User: What chemical problem does this site on the DUF4357 domain-containing protein pose for a 90-residue minibinder?

Target: MTIGRTISIYLPDANPQGVKICEFFDSIVKAVSIPRAKLDAGLKRSELEQPGLYFLIGEKDEVGKPKVYVGESEILTVRLSDHHKKKDFWNQAICFVSEKNNLNKAHIKYLENHACEQAKLVNKCTLENSNTPTKSSLTDQDRDFVLRFFDELKIIMATLGYPIFEQTKRSKRHTYFCKSKNANAIGEYTEEGFVVNKGSKSNMEETTSLQPSIRAFRANLLEKGIVKEEDGVYVYQEDFTFSSPSMSASVVLGRAANGWMLWKDKDGKTLDELVRQKGISNG

Starting binder: SPEEHRFDGKTPEELIKELEKLFREFGEQYEEFIENMRIRLKWLREALGSKKKAFRVVFSMKEAARMFRQQVQNFLNALRYILNALEKAL

Predicted complex (target, then binder):
């Protein structure tokens, strides 16, 4: 059935906020995670003197999506030094290399294109790349190799706190509704948070005492086009994942709201009753 | 901060309307909180046969109380800002 995987993390400087070397026991994929403030230490790592794929990661925006630039280089140290001088948005670099030093230019160009495509598909980050790189042509064997490499690096990315390639698993059969005044929203509770579905209607009116952070979040959804004003309500133009049921309900309703009590199934049962109070199967 | 000056420039009549809206909205939030806590008491009574289930209900009640505490603080902040603006307008 499910086979466990082991990732080891080595801290060259014994500093949890420093450079991290990440690898599997049973894979050739190795990652070097480098805080920008520790770039000098990171650039001394011999692992970076080979071809690889890298991610430059900036702060999360107002709706929780990090800025990400995807690149490849035959010599990662030279490329990172250049980005340090020329790009301001990033504070973290994560580089992926092969323990066997068997990635070539065609491999890393394919990986770069594939990573950009997957990042766009999953839509959990904002790509800083101006264009999607051209996909290189590979033999079947080389394509399979790089795709397996990518599958492994996704796991390390998520483990390091950047699950930008992780599709939300939607095996749930329960749909939840949040309805109040002009709001009429539809959503799903997932392991990554609460998803408000495209087409959901959110109140435009806000309570006088609404938290400034929620008021700002709602304004940012409008600014980014995630919602649009239509006939006196805000309408979701895409599915959007909130960090919690209460965050989603508060944003949808324009007021402080306990989403565990306000999201209800078709029979009127609350999310809290169905998910948290039902039992221990997974709390 | 932008929140401290959000009500600046309004007339006394406009500020009185803001207070009325604030009080009505908080009253609704209070009623919702109390009703949700009553529901949780019902669940707690049903869960007394299982220490683990009872603790989960109690945890949810503490969580709701923390959320309501924040709502009260937000209400008091808005009240203070409107009253300060009213002093300036008078």
């Amino acid at each position: 059935m499910t086979i466990g995987r082991t990732i080891s993390i080595y801290l060259p400087d014994a500093n949890p906020q420093g450079v991290k070397i990440c690898e599997f026991f049973d894979s050739i994929v190795k990652a070097v995670s480098i805080p920008r403030a520790k770039l000098d230490a990171g650039l001394k790592r011999s692992e970076l003197e080979q071809p690889g794929l890298y991610f430059l990661i900036g702060e999360k925006d107002e709706v929780g999506k990090p800025k990400v630039y995807v690149g490849e280089s035959e010599i990662l140290t030279v490329r990172l030094s250049d980005h340090h001088k020329k790009k301001d948005f990033w504070n973290q670099a994560i580089c992926f290399v092969s323990e066997k030093n068997n990635l070539n230019k065609a491999h890393i160009k394919y990986l770069e294109n594939h990573a950009c495509e997957q990042a766009k598909l999953v839509n959990k980050c904002t790509l800083e790349n101006s264009n999607t790189p051209t996909k290189s042509s590979l033999t079947d064997q080389d394509r399979d190799f790089v795709l397996r490499f990518f599958d492994e690096l996704k796991i390390i990315m998520a483990t390091l706190g950047y699950p930008i390639f992780e599709q939300t698993k939607r095996s749930k059969r329960h749909t939840y509704f949040c309805k109040s005044k002009n709001a009429n929203a539809i959503g799903e509770y997932t392991e990554e948070g609460f998803v408000v579905n495209k087409g959901s209607k959110s109140n435009m009116e806000e309570t006088t005492s609404l938290q400034p952070s929620i008021r700002a979040f709602r304004a940012n959804l409008l600014e980014k086009g995630i919602v649009k004003e239509e006939d006196g309500v805000y309408v979701y133009q895409e599915d959007f994942t909130f960090s919690s049921p209460s965050m989603s309900a508060s944003v949808v309703l324009g007021r402080a709201a306990n989403g565990w009590m306000l999201w209800k199934d078709k029979d009127g049962k609350t999310l809290d009753e169905l998910v948290r109070q039902k039992g221990i199967s997974n709390g | 901060s932008p929140e401290e000056h959000r009500f600046d420039g309004k007339t006394p009549e406009e500020l009185i309307k803001e207070l009325e809206k604030l009080f009505r909205e908080f009253g609704e939030q209070y009623e919702e909180f109390i009703e949700n806590m009553r529901i949780r008491l019902k669940w707690l009574r049903e869960a007394l046969g299982s220490k683990k289930k009872a603790f989960r209900v109690v945890f949810s009640m503490k969580e709701a109380a923390r959320m309501f505490r924040q709502q009260v603080q937000n209400f008091l902040n808005a009240l203070r800002y409107i009253l300060n603006a009213l002093e300036k307008a008078l």

Reply: The binder has to satisfy polar loops and cover exposed nonpolar atoms at the same time. The target loop around T208 offers hydroxyls and backbone groups for hydrogen bonding, while a helical patch sets the greasy M261 among the charged D272 and R276. The starting binder meets them with an N-terminal loop and two helices. All structures and binding effects here are inferred by computation, not observed.

User: The first round swaps R6Y in the binder. What happens?

Reply: It ranks lower, so the starting design stays. In the binder's loop, R6 hydrogen-bonds to the backbone of target T208 and lies against target R215, despite their like charges. Tyrosine may be too rigid to reproduce that arrangement, but the variant has no reliable pose to confirm this.

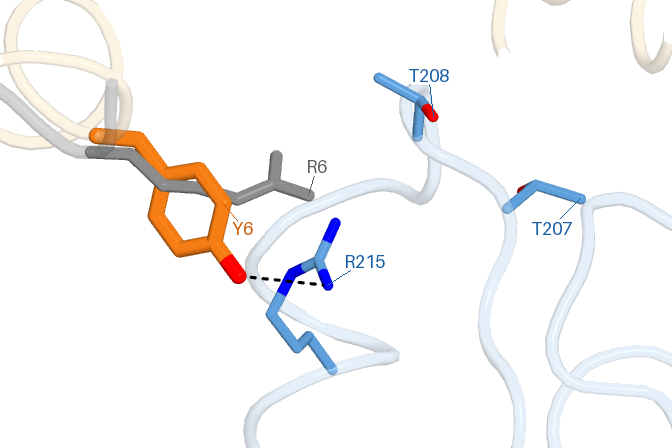
R6Y beside target T207, T208 and R215, with the old side chain gray, the new one orange and target residues blue. Throughout, dashed lines are the polar contacts of just the one model drawn; the text goes by what most predictions agree on, which may be fewer bonds.

User: What about P12V?

Reply: That is a predicted gain, and it becomes the best design so far. Neither residue keeps steady contact with the target, although binder K53 now rests on target I280. Replacing proline may alter how the first helix settles, but the contacts offer no direct explanation.

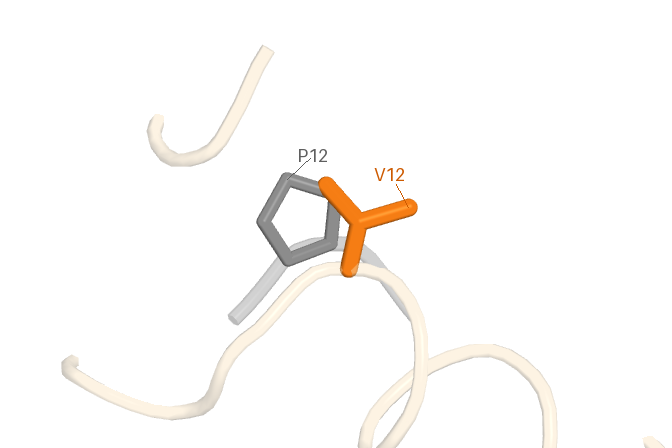
P12V on the binder, with no target residue close enough to draw.

User: With V12 carried forward, how does E46D do?

Reply: Predicted affinity is about unchanged, and the swap is not kept. E46, in the binder's first helix, only grazes target I280, and the shorter aspartate makes no lasting contact. That touch seems to contribute little.

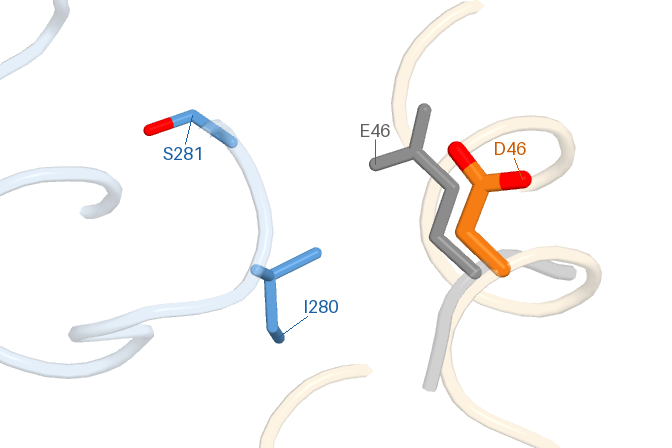
E46D near target I280 and S281.

User: And Q29N?

Reply: It underperforms badly in silico and is dropped. Q29, also in the first helix, lightly brushes target T207 and R255, and the asparagine variant cannot be placed with confidence. Asparagine keeps the amide but is shorter and less suited to helices, so either reach or helix stability could be the problem.

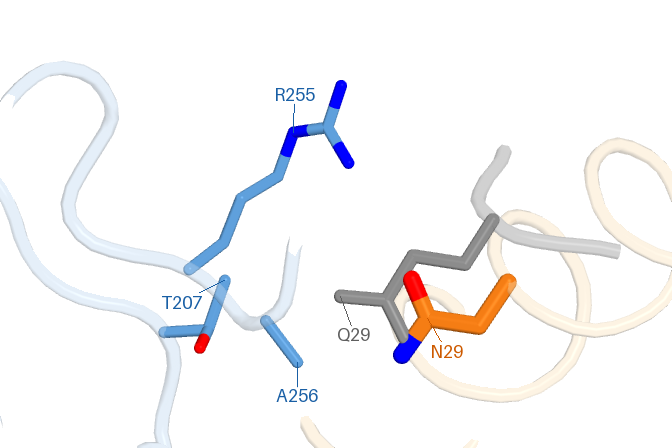
Q29N with target T207, R255 and A256.

User: What does V57L do?

Reply: It brings a large predicted loss, so valine stays. V57, in the binder's second helix, hydrogen-bonds through its backbone to target Q277. Leucine has the same backbone groups, so its larger side chain perhaps disturbs the local fit, though the variant's pose is too uncertain to tell.

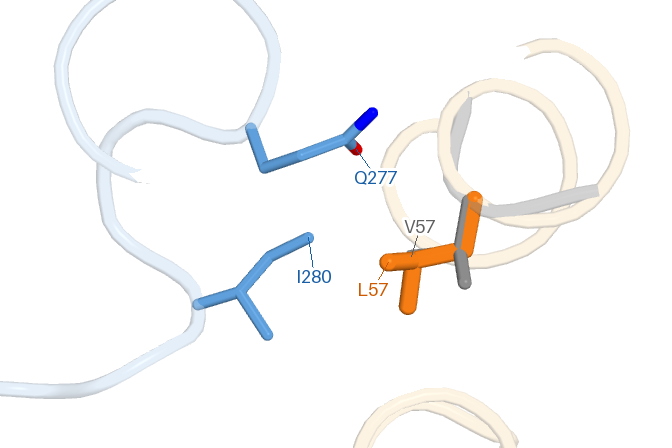
V57L laid onto the earlier design's pose, near target Q277 and I280.

User: How does Q29L fare?

Reply: Predicted affinity increases, making this the best design so far. Where glutamine brushes target T207 and R255, leucine brushes R255 and A256. Elsewhere, binder E46 takes over from K53 against target I280, binder E25 no longer sits near the like-charged target E205, and binder R40 loses its salt bridge to target D272. Leucine favors helices and offers a nonpolar surface to A256, which may explain why it helps where asparagine hurts.

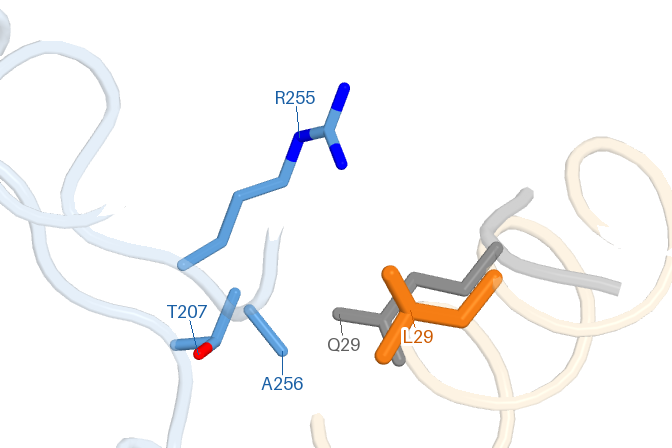
Q29L with target T207, R255 and A256.

User: On the design with V12 and L29, what comes of N74L?

Reply: It ranks about level and is left out. N74, in the second helix, skims target S209 and Q211, whereas leucine settles against Q211. However, binder W43 and E46 lose their packing with target I280, and the hydrogen bond between binder R56 and target Q277 rearranges. The gains and losses may cancel.

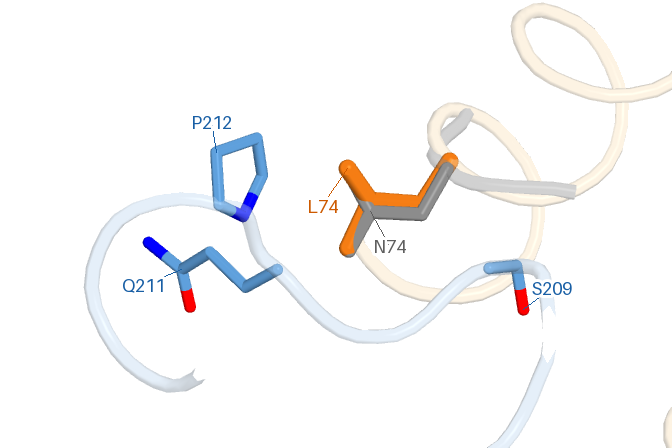
N74L beside target S209, Q211 and P212.

User: What is the result of L22E?

Reply: Predicted affinity decreases sharply, and leucine stays. L22, in the first helix, rests against target T208. Glutamate contacts both T207 and T208, and hydrogen-bonds to the S209 side chain and the backbones of T208 and S209. Binder E18 gains a hydrogen bond to T208 too.

But binder E3 loses its contacts with target P212 and R215, binder R6 loses its bond to T208, and binder R24 comes near the like-charged target K181. The new bonds probably cannot repay the cost of stripping water from a carboxylate and unsettling the binder's loop.

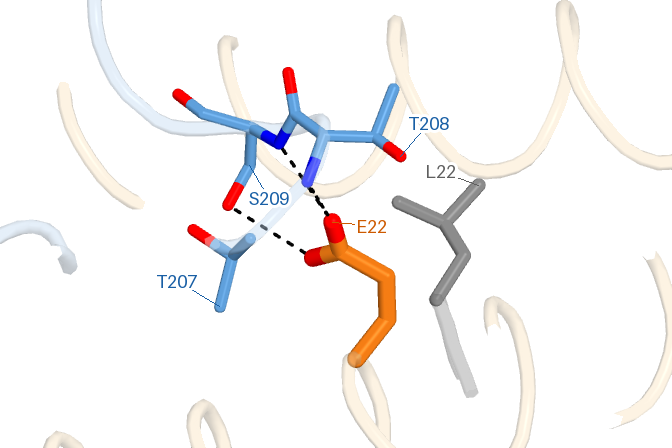
L22E against target T207, T208 and S209.

User: And the round with E25R?

Reply: It ranks far worse and is discarded. From the first helix, E25 lies against target T207 and hydrogen-bonds to both the backbone and side chain of T208. The arginine variant has no dependable pose. A carboxylate can accept bonds from a backbone NH and a hydroxyl together, which arginine, a donor, presumably cannot mimic.

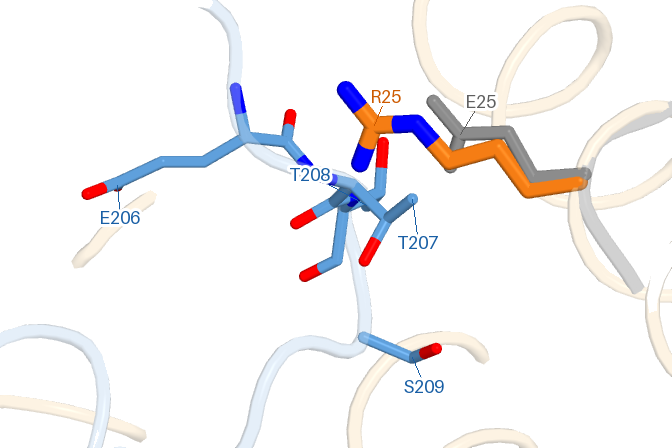
E25R laid onto the earlier design's pose, by target E206, T207, T208 and S209.

User: What happens with R6A?

Reply: The predicted loss is large, so arginine stays. Alanine has no stable target contact, giving up the bond to target T208 and the packing against R215. Binder E3 also loses its salt bridge to R215, although binder R40 regains one with target D272. Since tyrosine also ranks lower, this position seems to need arginine's combination of reach and hydrogen-bond donors.

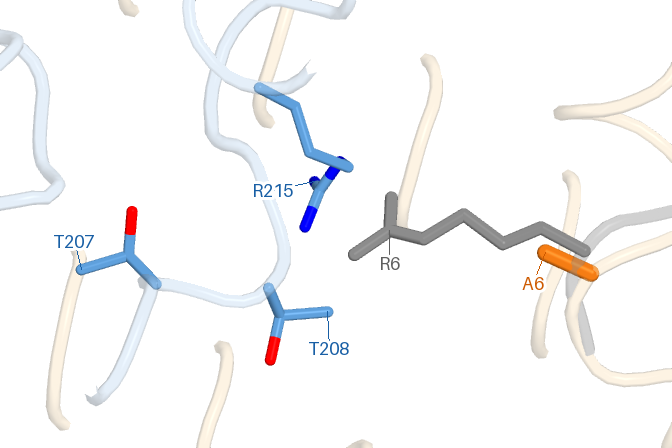
R6A beside target T207, T208 and R215.

User: How about E25K?

Reply: It underperforms severely in silico and is not kept. No trustworthy pose emerges, but lysine, like arginine, reverses the charge and cannot accept the hydrogen bonds that glutamate takes from target T208. Both swaps suggest that this loop needs an acceptor.

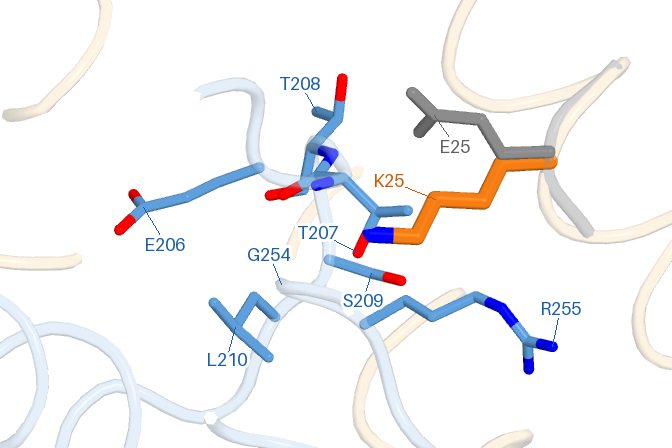
E25K laid onto the earlier design's pose, with target residues including T207, T208 and R255.

User: What does L29P give?

Reply: It ranks far lower, so L29 remains. Leucine lightly touches target R255 and A256, while the proline variant's placement is unresolved. Proline lacks a backbone NH and tends to kink helices. Taken together, the swaps at this position suggest that supporting the helix matters.

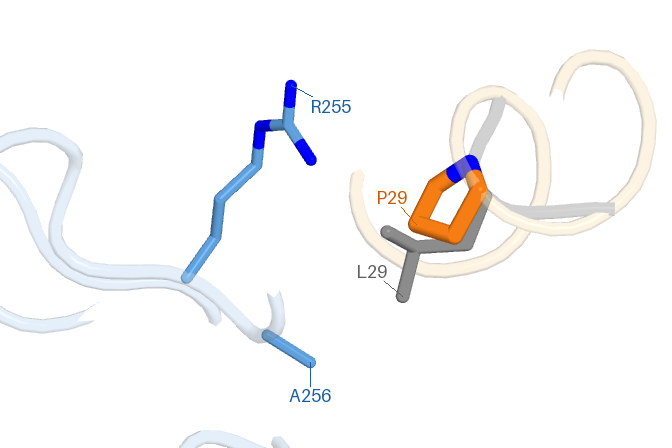
L29P laid onto the earlier design's pose, near target R255 and A256.

User: And R40Y?

Reply: It outperforms the best design so far in silico and takes its place. By this stage R40, in the first helix, lies against target M261 without its original salt bridge. Tyrosine keeps the M261 contact and hydrogen-bonds to target D272. Binder S60 also gains hydrogen bonds to target D272, R276 and Q277, while binder E46 leaves target I280. A ring tipped with a hydroxyl plausibly suits a methionine beside an aspartate, though S60 may supply part of the gain.

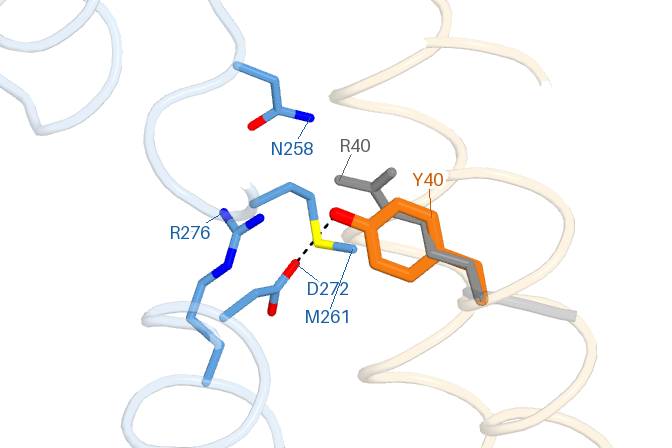
R40Y among target N258, M261, D272 and R276.

User: With Y40 added, how does N36F do?

Reply: Predicted affinity holds roughly steady, so asparagine stays. N36, in the first helix, already contacts target M261, and phenylalanine spreads across N258, M261 and L262. The contacts do not explain why the extra coverage brings no benefit.

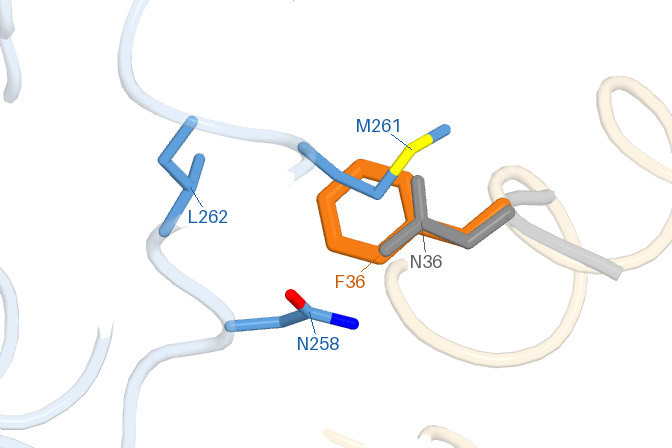
N36F against target N258, M261 and L262.

User: Which design is best overall?

Reply: The one carrying P12V, Q29L and R40Y. It ranks far higher than the start, and its interface is predicted with confidence.

Final binder: SPEEHRFDGKTVEELIKELEKLFREFGELYEEFIENMRIYLKWLREALGSKKKAFRVVFSMKEAARMFRQQVQNFLNALRYILNALEKAL

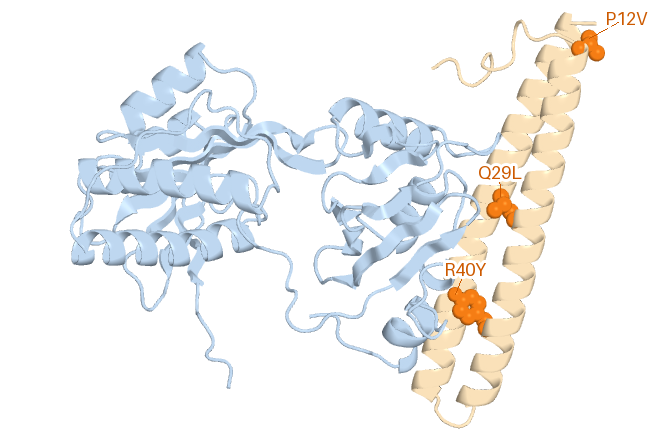
The whole final complex, with the target pale blue, the binder pale orange and side chains that differ from the start as orange spheres.

User: So what does this target want from a binder?

Reply: At the target's T208 loop, the predictions favor a long hydrogen-bond donor at binder position 6, a nonpolar side chain at 22 and a carboxylate at 25. Nearby, they favor helix-friendly leucine at 29, against target A256. At the target's M261 and D272 patch, they favor tyrosine at binder 40, which both packs and hydrogen-bonds. Binder I39, W43, S60 and E63 also engage that region, though no swap tests them. Valine is preferred over proline at 12 and over leucine at 57.

The predictions argue against tyrosine or alanine at binder position 6, glutamate at 22, positive charge at 25 and poor helix formers at 29. Extra nonpolar contact at 36 or 74 earns no predicted gain, and new hydrogen bonds are a poor trade when they displace the existing hold on the target's T208 loop.